Interviewer: The target is a DUF1653 domain-containing protein from the Patescibacteria group: MKSLEIGAVYRHYKGTKVKVLFEAIQSETKEHLVIYMHLEDGIIWARPKHMFLENIILDGKEIERFEKIEQEILIKPR

The starting antibody Fv is: VH: EVQLVQSGAEVKKPGESLKISCKGSGYSFTSRWIGWVRQMPGKGLEWMGIIYPGNSDTRYSPSFQGQVTISADKSITTAYLQWSSLKASDTAMYYCARLRGTILRSAYDLWGQGTLVTVSS VL: DIVMTQTPLSSPVTLGQPASISCRSSQSLELSNEDDYLSWLQQRPGQPPRLLIYEALLQDSGVPDRFSGSGAGTDFTLKISRVEAEDVGVYYCMQSYELPYTFGGGTKVEIK

The two are predicted to dock like this:
Amino acid sequence: MKSLEIGAVYRHYKGTKVKVLFEAIQSETKEHLVIYMHLEDGIIWARPKHMFLENIILDGKEIERFEKIEQEILIKPR
Amino acid sequence: EVQLVQSGAEVKKPGESLKISCKGSGYSFTSRWIGWVRQMPGKGLEWMGIIYPGNSDTRYSPSFQGQVTISADKSITTAYLQWSSLKASDTAMYYCARLRGTILRSAYDLWGQGTLVTVSS
Amino acid sequence: DIVMTQTPLSSPVTLGQPASISCRSSQSLELSNEDDYLSWLQQRPGQPPRLLIYEALLQDSGVPDRFSGSGAGTDFTLKISRVEAEDVGVYYCMQSYELPYTFGGGTKVEIK
């Protein structure tokens, strides 16, 4: 399984940019979750870690569901 | 081999009861939702309902609520679809199918071969 | 319930030519500018349905590259780039955004 980098910015395959905030464990199922924030609206989401890190097949090419971006896109400080 | 194997075709009369089965193998049966889909002769697909065998959490389409019972026996990795009193309008092909992921926002990635149910007097 | 409308009802196609199938939902299937919860199923004559595309765009494992999905929100398309004889059958879209799951009415692809 690929490693998740807390605090890094990732790009969803449809272009949406997110910042990974935490990992968590769902207390009832023991499923590992990624807690992340959409950079455009600041809303916080969770999804299974294996799903966040998985590769997908798009237009015949295997790519990452969320691709880590080397250039951070920071929310403008106040 | 990962598969869903359904029970054989049934010929029944109106008013009879029926329980058809869908046996899952080659994967963790209790960790995946199993749905039931009806296809009437010459018609499209209709979602009937779904069960999570791990805890028996069961959800029905409003169109089928009270008309059928969906159940599972995790000890033999089998899901069931059951009628207490069949009608001629229950004549159809019935498929079981496994969800790829969680109950919402997923897709059916594995399908049984189907069970043809014929109800006629 | 989310209504799924498929067009055309029938798509006769010459072998080796493309086919395009449309599916429209009565409300958006997109969650937060991420995944779209629409799948495409193929049902060959006498066979159970088979998953081709999930999340509107993503190919299921083992699906030939000639099948592709496109669209977002409420409008979705399945394309077959070059129709082969084995592609004859009925194609359904299905939404999994909310319960009850609902299917489109189906599109029959046939060789003319």
């Amino acid at each position: 399984m690929k490693s998740l980098e807390i605090g890094a910015v990732y790009r969803h395959y449809k272009g949406t940019k997110v910042k990974v905030l935490f990992e968590a464990i769902q207390s009832e199922t023991k499923e590992h979750l990624v807690i992340y924030m959409h950079l455009e609206d600041g809303i916080i989401w969770a999804r299974p870690k294996h799903m966040f890190l998985e590769n997908i097949i798009l237009d015949g090419k295997e790519i990452e569901r969320f691709e880590k971006i080397e250039q951070e896109i920071l929310i403008k400080p106040r | 081999e990962v598969q869903l194997v359904q029970s054989g075709a049934e010929v029944k009369k109106p008013g009879e009861s029926l329980k058809i089965s869908c046996k899952g193998s080659g994967y963790s049966f209790t960790s995946r939702w199993i749905g039931w889909v009806r296809q009437m002769p010459g018609k499209g697909l209709e979602w009937m309902g779904i069960i999570y065998p791990g805890n028996s959490d069961t959800r029905y389409s409003p169109s089928f609520q009270g008309q059928v019972t969906i159940s599972a026996d995790k000890s033999i990795t089998t899901a069931y679809l059951q009628w207490s009193s069949l009608k001629a309008s229950d004549t159809a092909m019935y498929y079981c199918a496994r969800l790829r992921g969680t109950i919402l926002r997923s897709a059916y990635d594995l399908w049984g071969q189907g069970t043809l149910v014929t109800v006629s007097s | 319930d989310i209504v799924m409308t498929q067009t055309p009802l029938s798509s006769p196609v010459t072998l080796g030519q493309p086919a395009s199938i449309s599916c429209r939902s009565s409300q958006s299937l997109e969650l937060s500018n991420e995944d779209d919860y629409l799948s495409w199923l193929q049902q060959r004559p006498g066979q159970p349905p088979r998953l081709l595309i999930y999340e509107a765009l993503l190919q299921d494992s083992g699906v030939p590259d000639r099948f592709s999905g496109s669209g977002a929100g409420t409008d979705f398309t399945l394309k077959i780039s070059r129709v082969e004889a084995e592609d004859v059958g009925v194609y359904y879209c299905m939404q999994s955004y909310e319960l009850p799951y609902t299917f489109g009415g189906g599109t029959k692809v046939e060789i003319k």

Designer: Every structure and outcome here is a computed prediction, with nothing measured at the bench.

Interviewer: Numbering each chain sequentially, the first variant combines light p.Ser32Arg and p.Leu58Asn. The serine touches target His38 and Trp45, and the leucine rests against target Tyr13, Ile56 and Leu58. Is binding poorer?

Designer: Yes, it is predicted to weaken, so the start remains the working design. Arginine gains a salt bridge to target Asp41, but asparagine keeps only Ile56 of the leucine's partners. Lost hydrophobic packing may be responsible, though neither mutation is isolated.

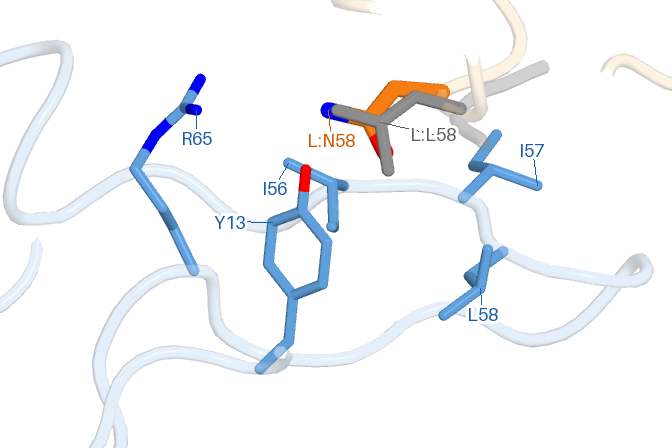
Light p.Leu58Asn, old side chain gray and new orange, beside target Tyr13, Ile56 and Leu58 in blue. Each close-up shows one of several predicted models, with close polar atoms joined by dashes; the text follows the consensus of the predictions, so the two can differ.

Interviewer: Light Asp35 hydrogen-bonds to target His12 and Tyr13 and pairs with target Arg47 and Arg65. What do you anticipate from p.Asp35Pro?

Designer: A predicted improvement, and it joins the working design. Proline trades those bonds for packing against target His12, while light Glu34 leaves target His12 and Lys14 for Trp45. Proline may favorably reshape the loop; the contacts alone don't explain the gain.

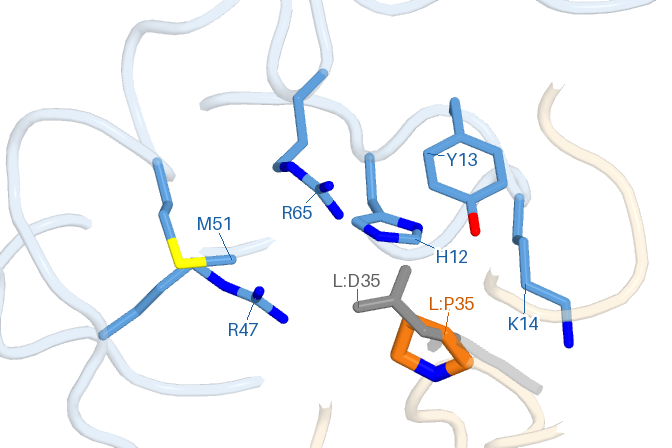
Light p.Asp35Pro with target His12, Tyr13, Arg47 and Arg65.

Interviewer: Light Asn33 now just grazes target Thr16, His38, Glu40 and Asp41. Is p.Asn33Pro worth keeping?

Designer: Not especially; modelled binding barely changes. Proline settles against target Thr16 and His38, but light Ser32 loses target Trp45, perhaps cancelling the benefit.

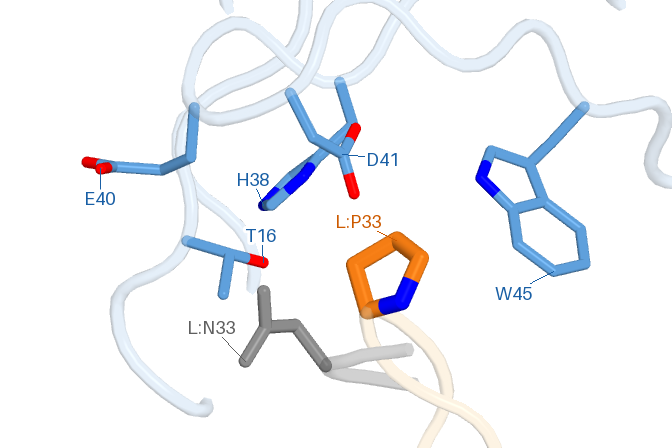
Light p.Asn33Pro with target Thr16, His38 and Trp45.

Interviewer: Would light p.Asn33His, replacing the same loosely engaged asparagine, compromise the hold?

Designer: Unlikely; the predicted hold is similar, and asparagine stays. Histidine meets target Thr16, His38 and Glu40 and hydrogen-bonds to Glu40 and Asp41. Those bonds may only repay the cost of displacing water.

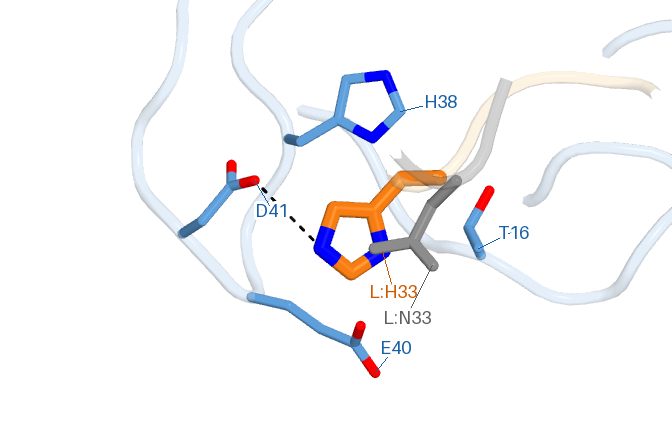
Light p.Asn33His with target Thr16, His38, Glu40 and Asp41.

Interviewer: Suppose light p.Asn33Pro comes with light p.Pro35Asp, removing the proline against target His12. Does that variant bind more poorly?

Designer: No, computed binding is comparable, and neither is adopted. The new proline contacts target His38 and Trp45, and aspartate regains target Arg47, while light Leu31 and Glu34 lose target Trp45. Possibly a proline at either position serves this loop.

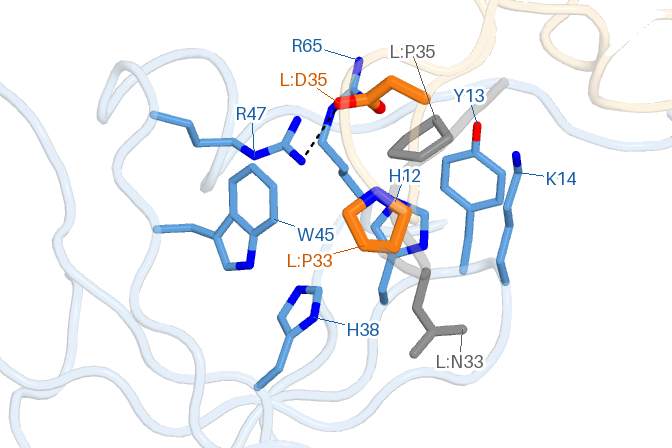
Light p.Asn33Pro and p.Pro35Asp with target His12, His38, Trp45 and Arg47.

Interviewer: In CDR-H3, heavy Gly101 scarcely reaches target Met51. What would you expect from p.Gly101Ala?

Designer: Stronger predicted binding, so it is carried forward. Alanine nestles against target Met51, heavy Thr102 gains target Glu31 and His50, and heavy Ile103 gains target Pro48. The methyl group probably fills a gap and steadies a flexible loop.

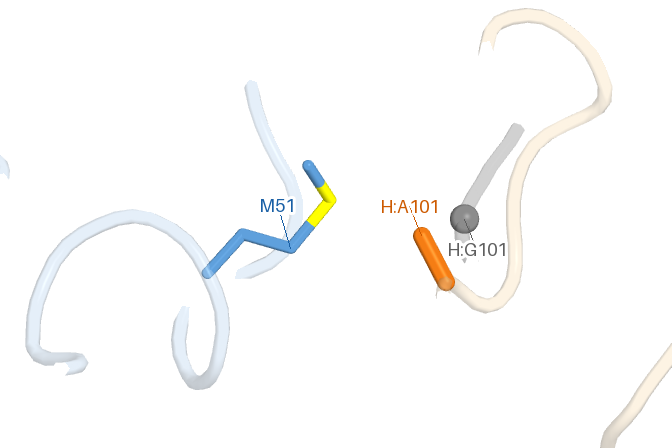
Heavy p.Gly101Ala with target Met51.

Interviewer: Light Glu30 forms a salt bridge with target Lys14. Does p.Glu30Asp earn a place?

Designer: Not really; expected binding hardly moves. The shorter aspartate only brushes the lysine, suggesting that this bridge contributes little.

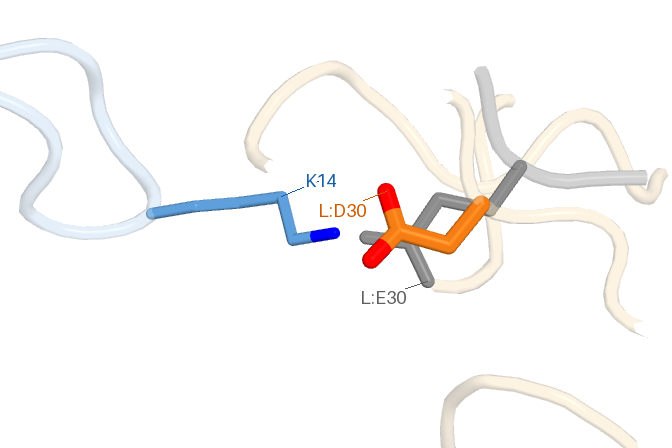
Light p.Glu30Asp with target Lys14.

Interviewer: Heavy Asn55, in CDR-H2, has no consistent target contact. Would p.Asn55Thr loosen the grip?

Designer: Probably not; the modelled grip is much the same, so asparagine remains. Threonine skims target Glu28 and Thr29, apparently too lightly to matter.

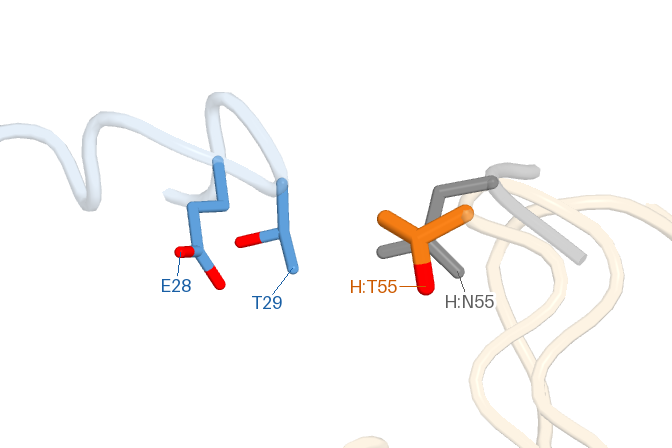
Heavy p.Asn55Thr with target Glu28 and Thr29.

Interviewer: Light Gln59 lies against target Ile57, their backbones hydrogen-bonded, and also bonds to the backbone of target Gly60. Is p.Gln59Thr a weaker binder?

Designer: No, it is predicted to be comparable, and glutamine stays. Threonine keeps both interactions with target Ile57 and loses the Gly60 bond, which therefore seems dispensable.

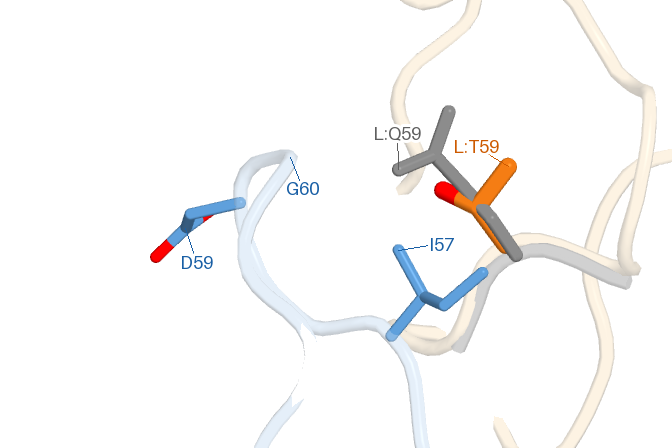
Light p.Gln59Thr with target Ile57 and Gly60.

Interviewer: Heavy Ile103 contacts target Pro48 and Met51, while light framework Tyr54 grazes target Ile56 and Arg65. What do you anticipate from heavy p.Ile103Leu with light p.Tyr54Arg?

Designer: A decline in computed binding, so both are dropped. Leucine loses target Met51, and heavy Thr102 loses target His50. Arginine pairs with target Glu54 but sits near target Arg65. Lost packing, charge repulsion or both could be responsible.

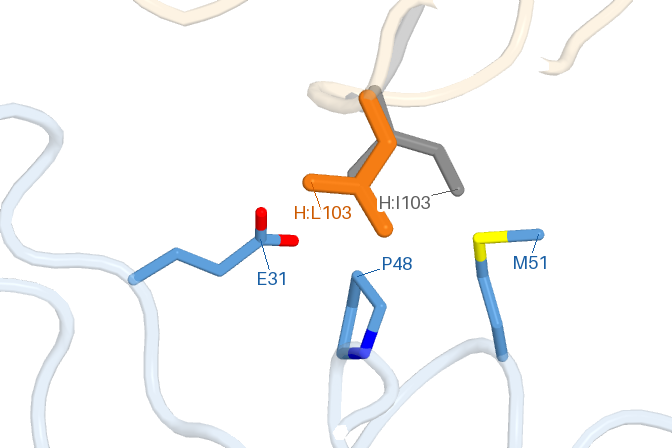
Heavy p.Ile103Leu with target Pro48 and Met51.

Interviewer: Light Leu31 leans on target Trp45. Would p.Leu31Phe be worth adopting?

Designer: Not particularly; predicted binding is about level. Phenylalanine meets the same tryptophan, and light Ser32 gains a hydrogen bond to target Asp41. Either hydrophobic side chain seems adequate.

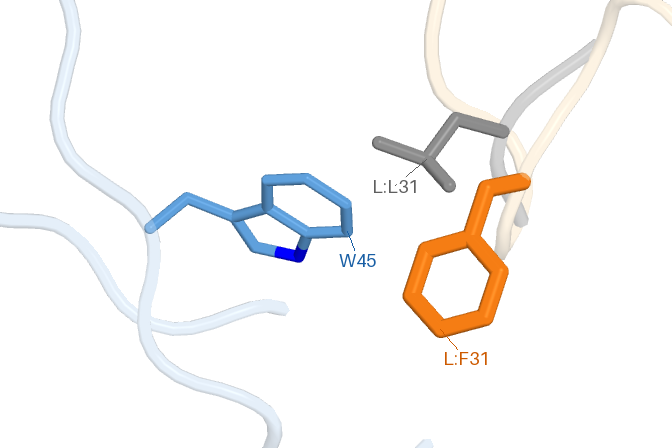
Light p.Leu31Phe with target Trp45.

Interviewer: Light Leu58 sits against target Tyr13, Ile56 and Leu58. Would p.Leu58Ala compromise the hold?

Designer: Yes, the predicted hold is far weaker, so leucine stays. Alanine hardly reaches target Ile56, Ile57 and Leu58, and is probably too small to cover this hydrophobic patch.

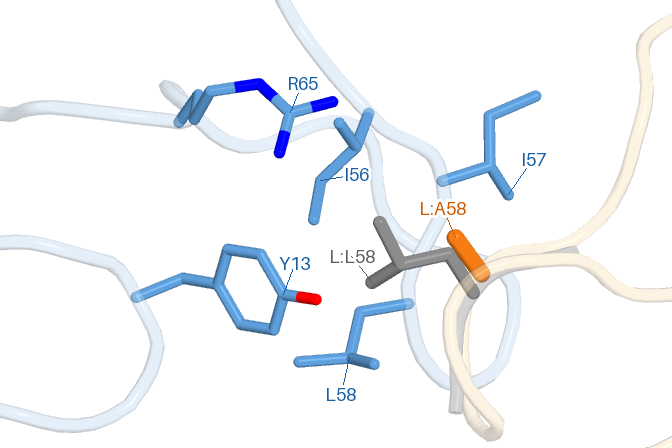
Light p.Leu58Ala with target Tyr13, Ile56 and Leu58.

Interviewer: And light p.Leu58Trp, on that same patch? Does it bind less well than the working design?

Designer: Yes, far less well in the prediction, and it is discarded. No reliable placement emerges, so its contacts are unknown. Tryptophan may simply be too bulky.

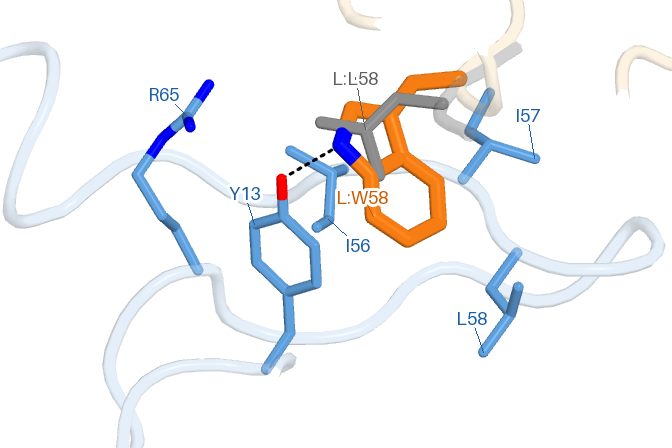
Light p.Leu58Trp with target Tyr13, Ile56 and Leu58.

Interviewer: Heavy Ala101 touches target Met51, and heavy Thr102 contacts target Glu31 and His50. What would you expect from p.Ala101Tyr with p.Thr102Ser?

Designer: An improvement in modelled binding, and both enter the working design. Tyrosine spans target Met51 and Glu54 and hydrogen-bonds to Glu54 and Arg65. Serine keeps the hydrogen bond to target Glu31 but gives up threonine's packing. Heavy Arg100 loses both its salt bridge to target Glu54 and its like-charge proximity to target Arg65. A ring with a hydroxyl plausibly suits this partly hydrophobic, partly charged surface, but the credit belongs to the pair.

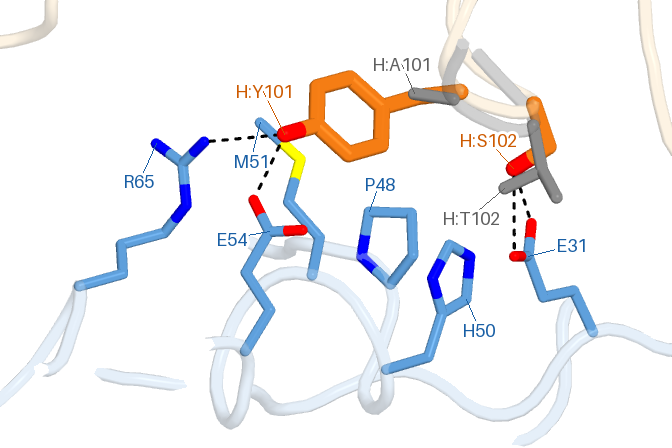
Heavy p.Ala101Tyr and p.Thr102Ser with target Glu31, Met51, Glu54 and Arg65.

Interviewer: Light Gln59 still engages target Ile57 and Gly60. Is p.Gln59His worth keeping?

Designer: No, predicted binding declines. Histidine keeps target Ile57 and loses Gly60, but so does threonine, without penalty. The cause may lie elsewhere: heavy Ile103 loses target Pro48 and Met51, and heavy Asp57 approaches the like-charged target Glu28, although heavy Asn55 gains a bond to that residue's backbone.

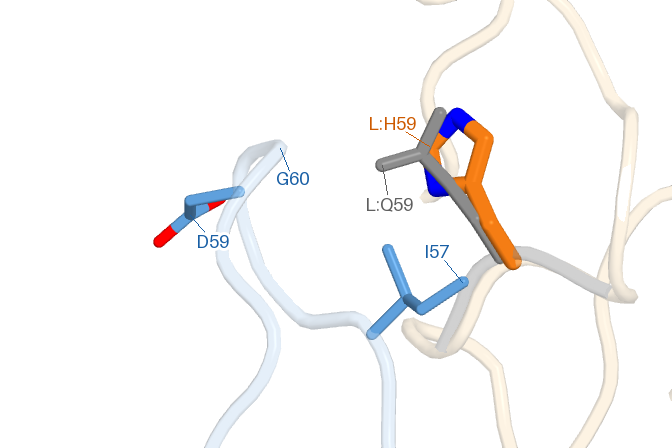
Light p.Gln59His with target Ile57 and Gly60.

Interviewer: Which design comes out best overall?

Designer: The one carrying light p.Asp35Pro with heavy p.Gly101Tyr and p.Thr102Ser. It is predicted to bind far better than the start, with a confidently modelled interface: VH: EVQLVQSGAEVKKPGESLKISCKGSGYSFTSRWIGWVRQMPGKGLEWMGIIYPGNSDTRYSPSFQGQVTISADKSITTAYLQWSSLKASDTAMYYCARLRYSILRSAYDLWGQGTLVTVSS VL: DIVMTQTPLSSPVTLGQPASISCRSSQSLELSNEPDYLSWLQQRPGQPPRLLIYEALLQDSGVPDRFSGSGAGTDFTLKISRVEAEDVGVYYCMQSYELPYTFGGGTKVEIK

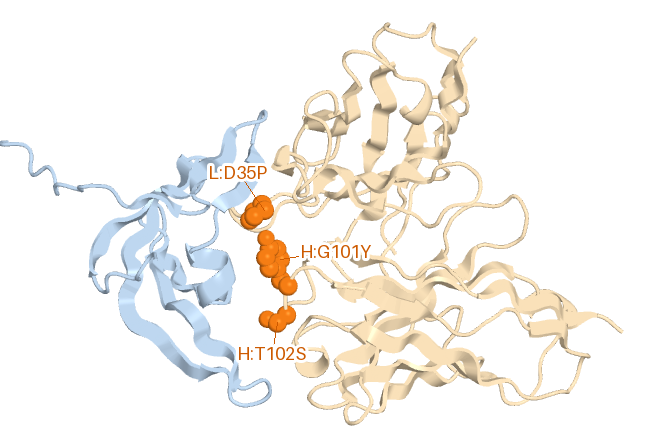
The final complex, target pale blue and binder pale orange, with side chains that differ from the start as orange spheres.

Interviewer: What does this target want from a binder?

Designer: The predictions favor a medium-sized hydrophobic side chain, leucine, at light 58 against target Tyr13, Ile56 and Leu58, with light Gln59 pairing backbones with target Ile57. In CDR-L1, they favor proline at light 35 and accept leucine or phenylalanine at light 31 against target Trp45. Acidic light Glu34, Asp36 and Glu55 meet target Arg47, Lys14 and Arg65 respectively, though their importance is untested.

In CDR-H3, they favor a side chain at heavy 101 that reaches target Met51, best as tyrosine alongside heavy Ser102, with heavy Ile103 covering target Pro48 and Met51. They argue against alanine or tryptophan at light 58, histidine at light 59, and the combinations of light Arg32 with light Asn58 and heavy Leu103 with light Arg54. Extra contacts alone, as at light 33, need not improve predicted binding.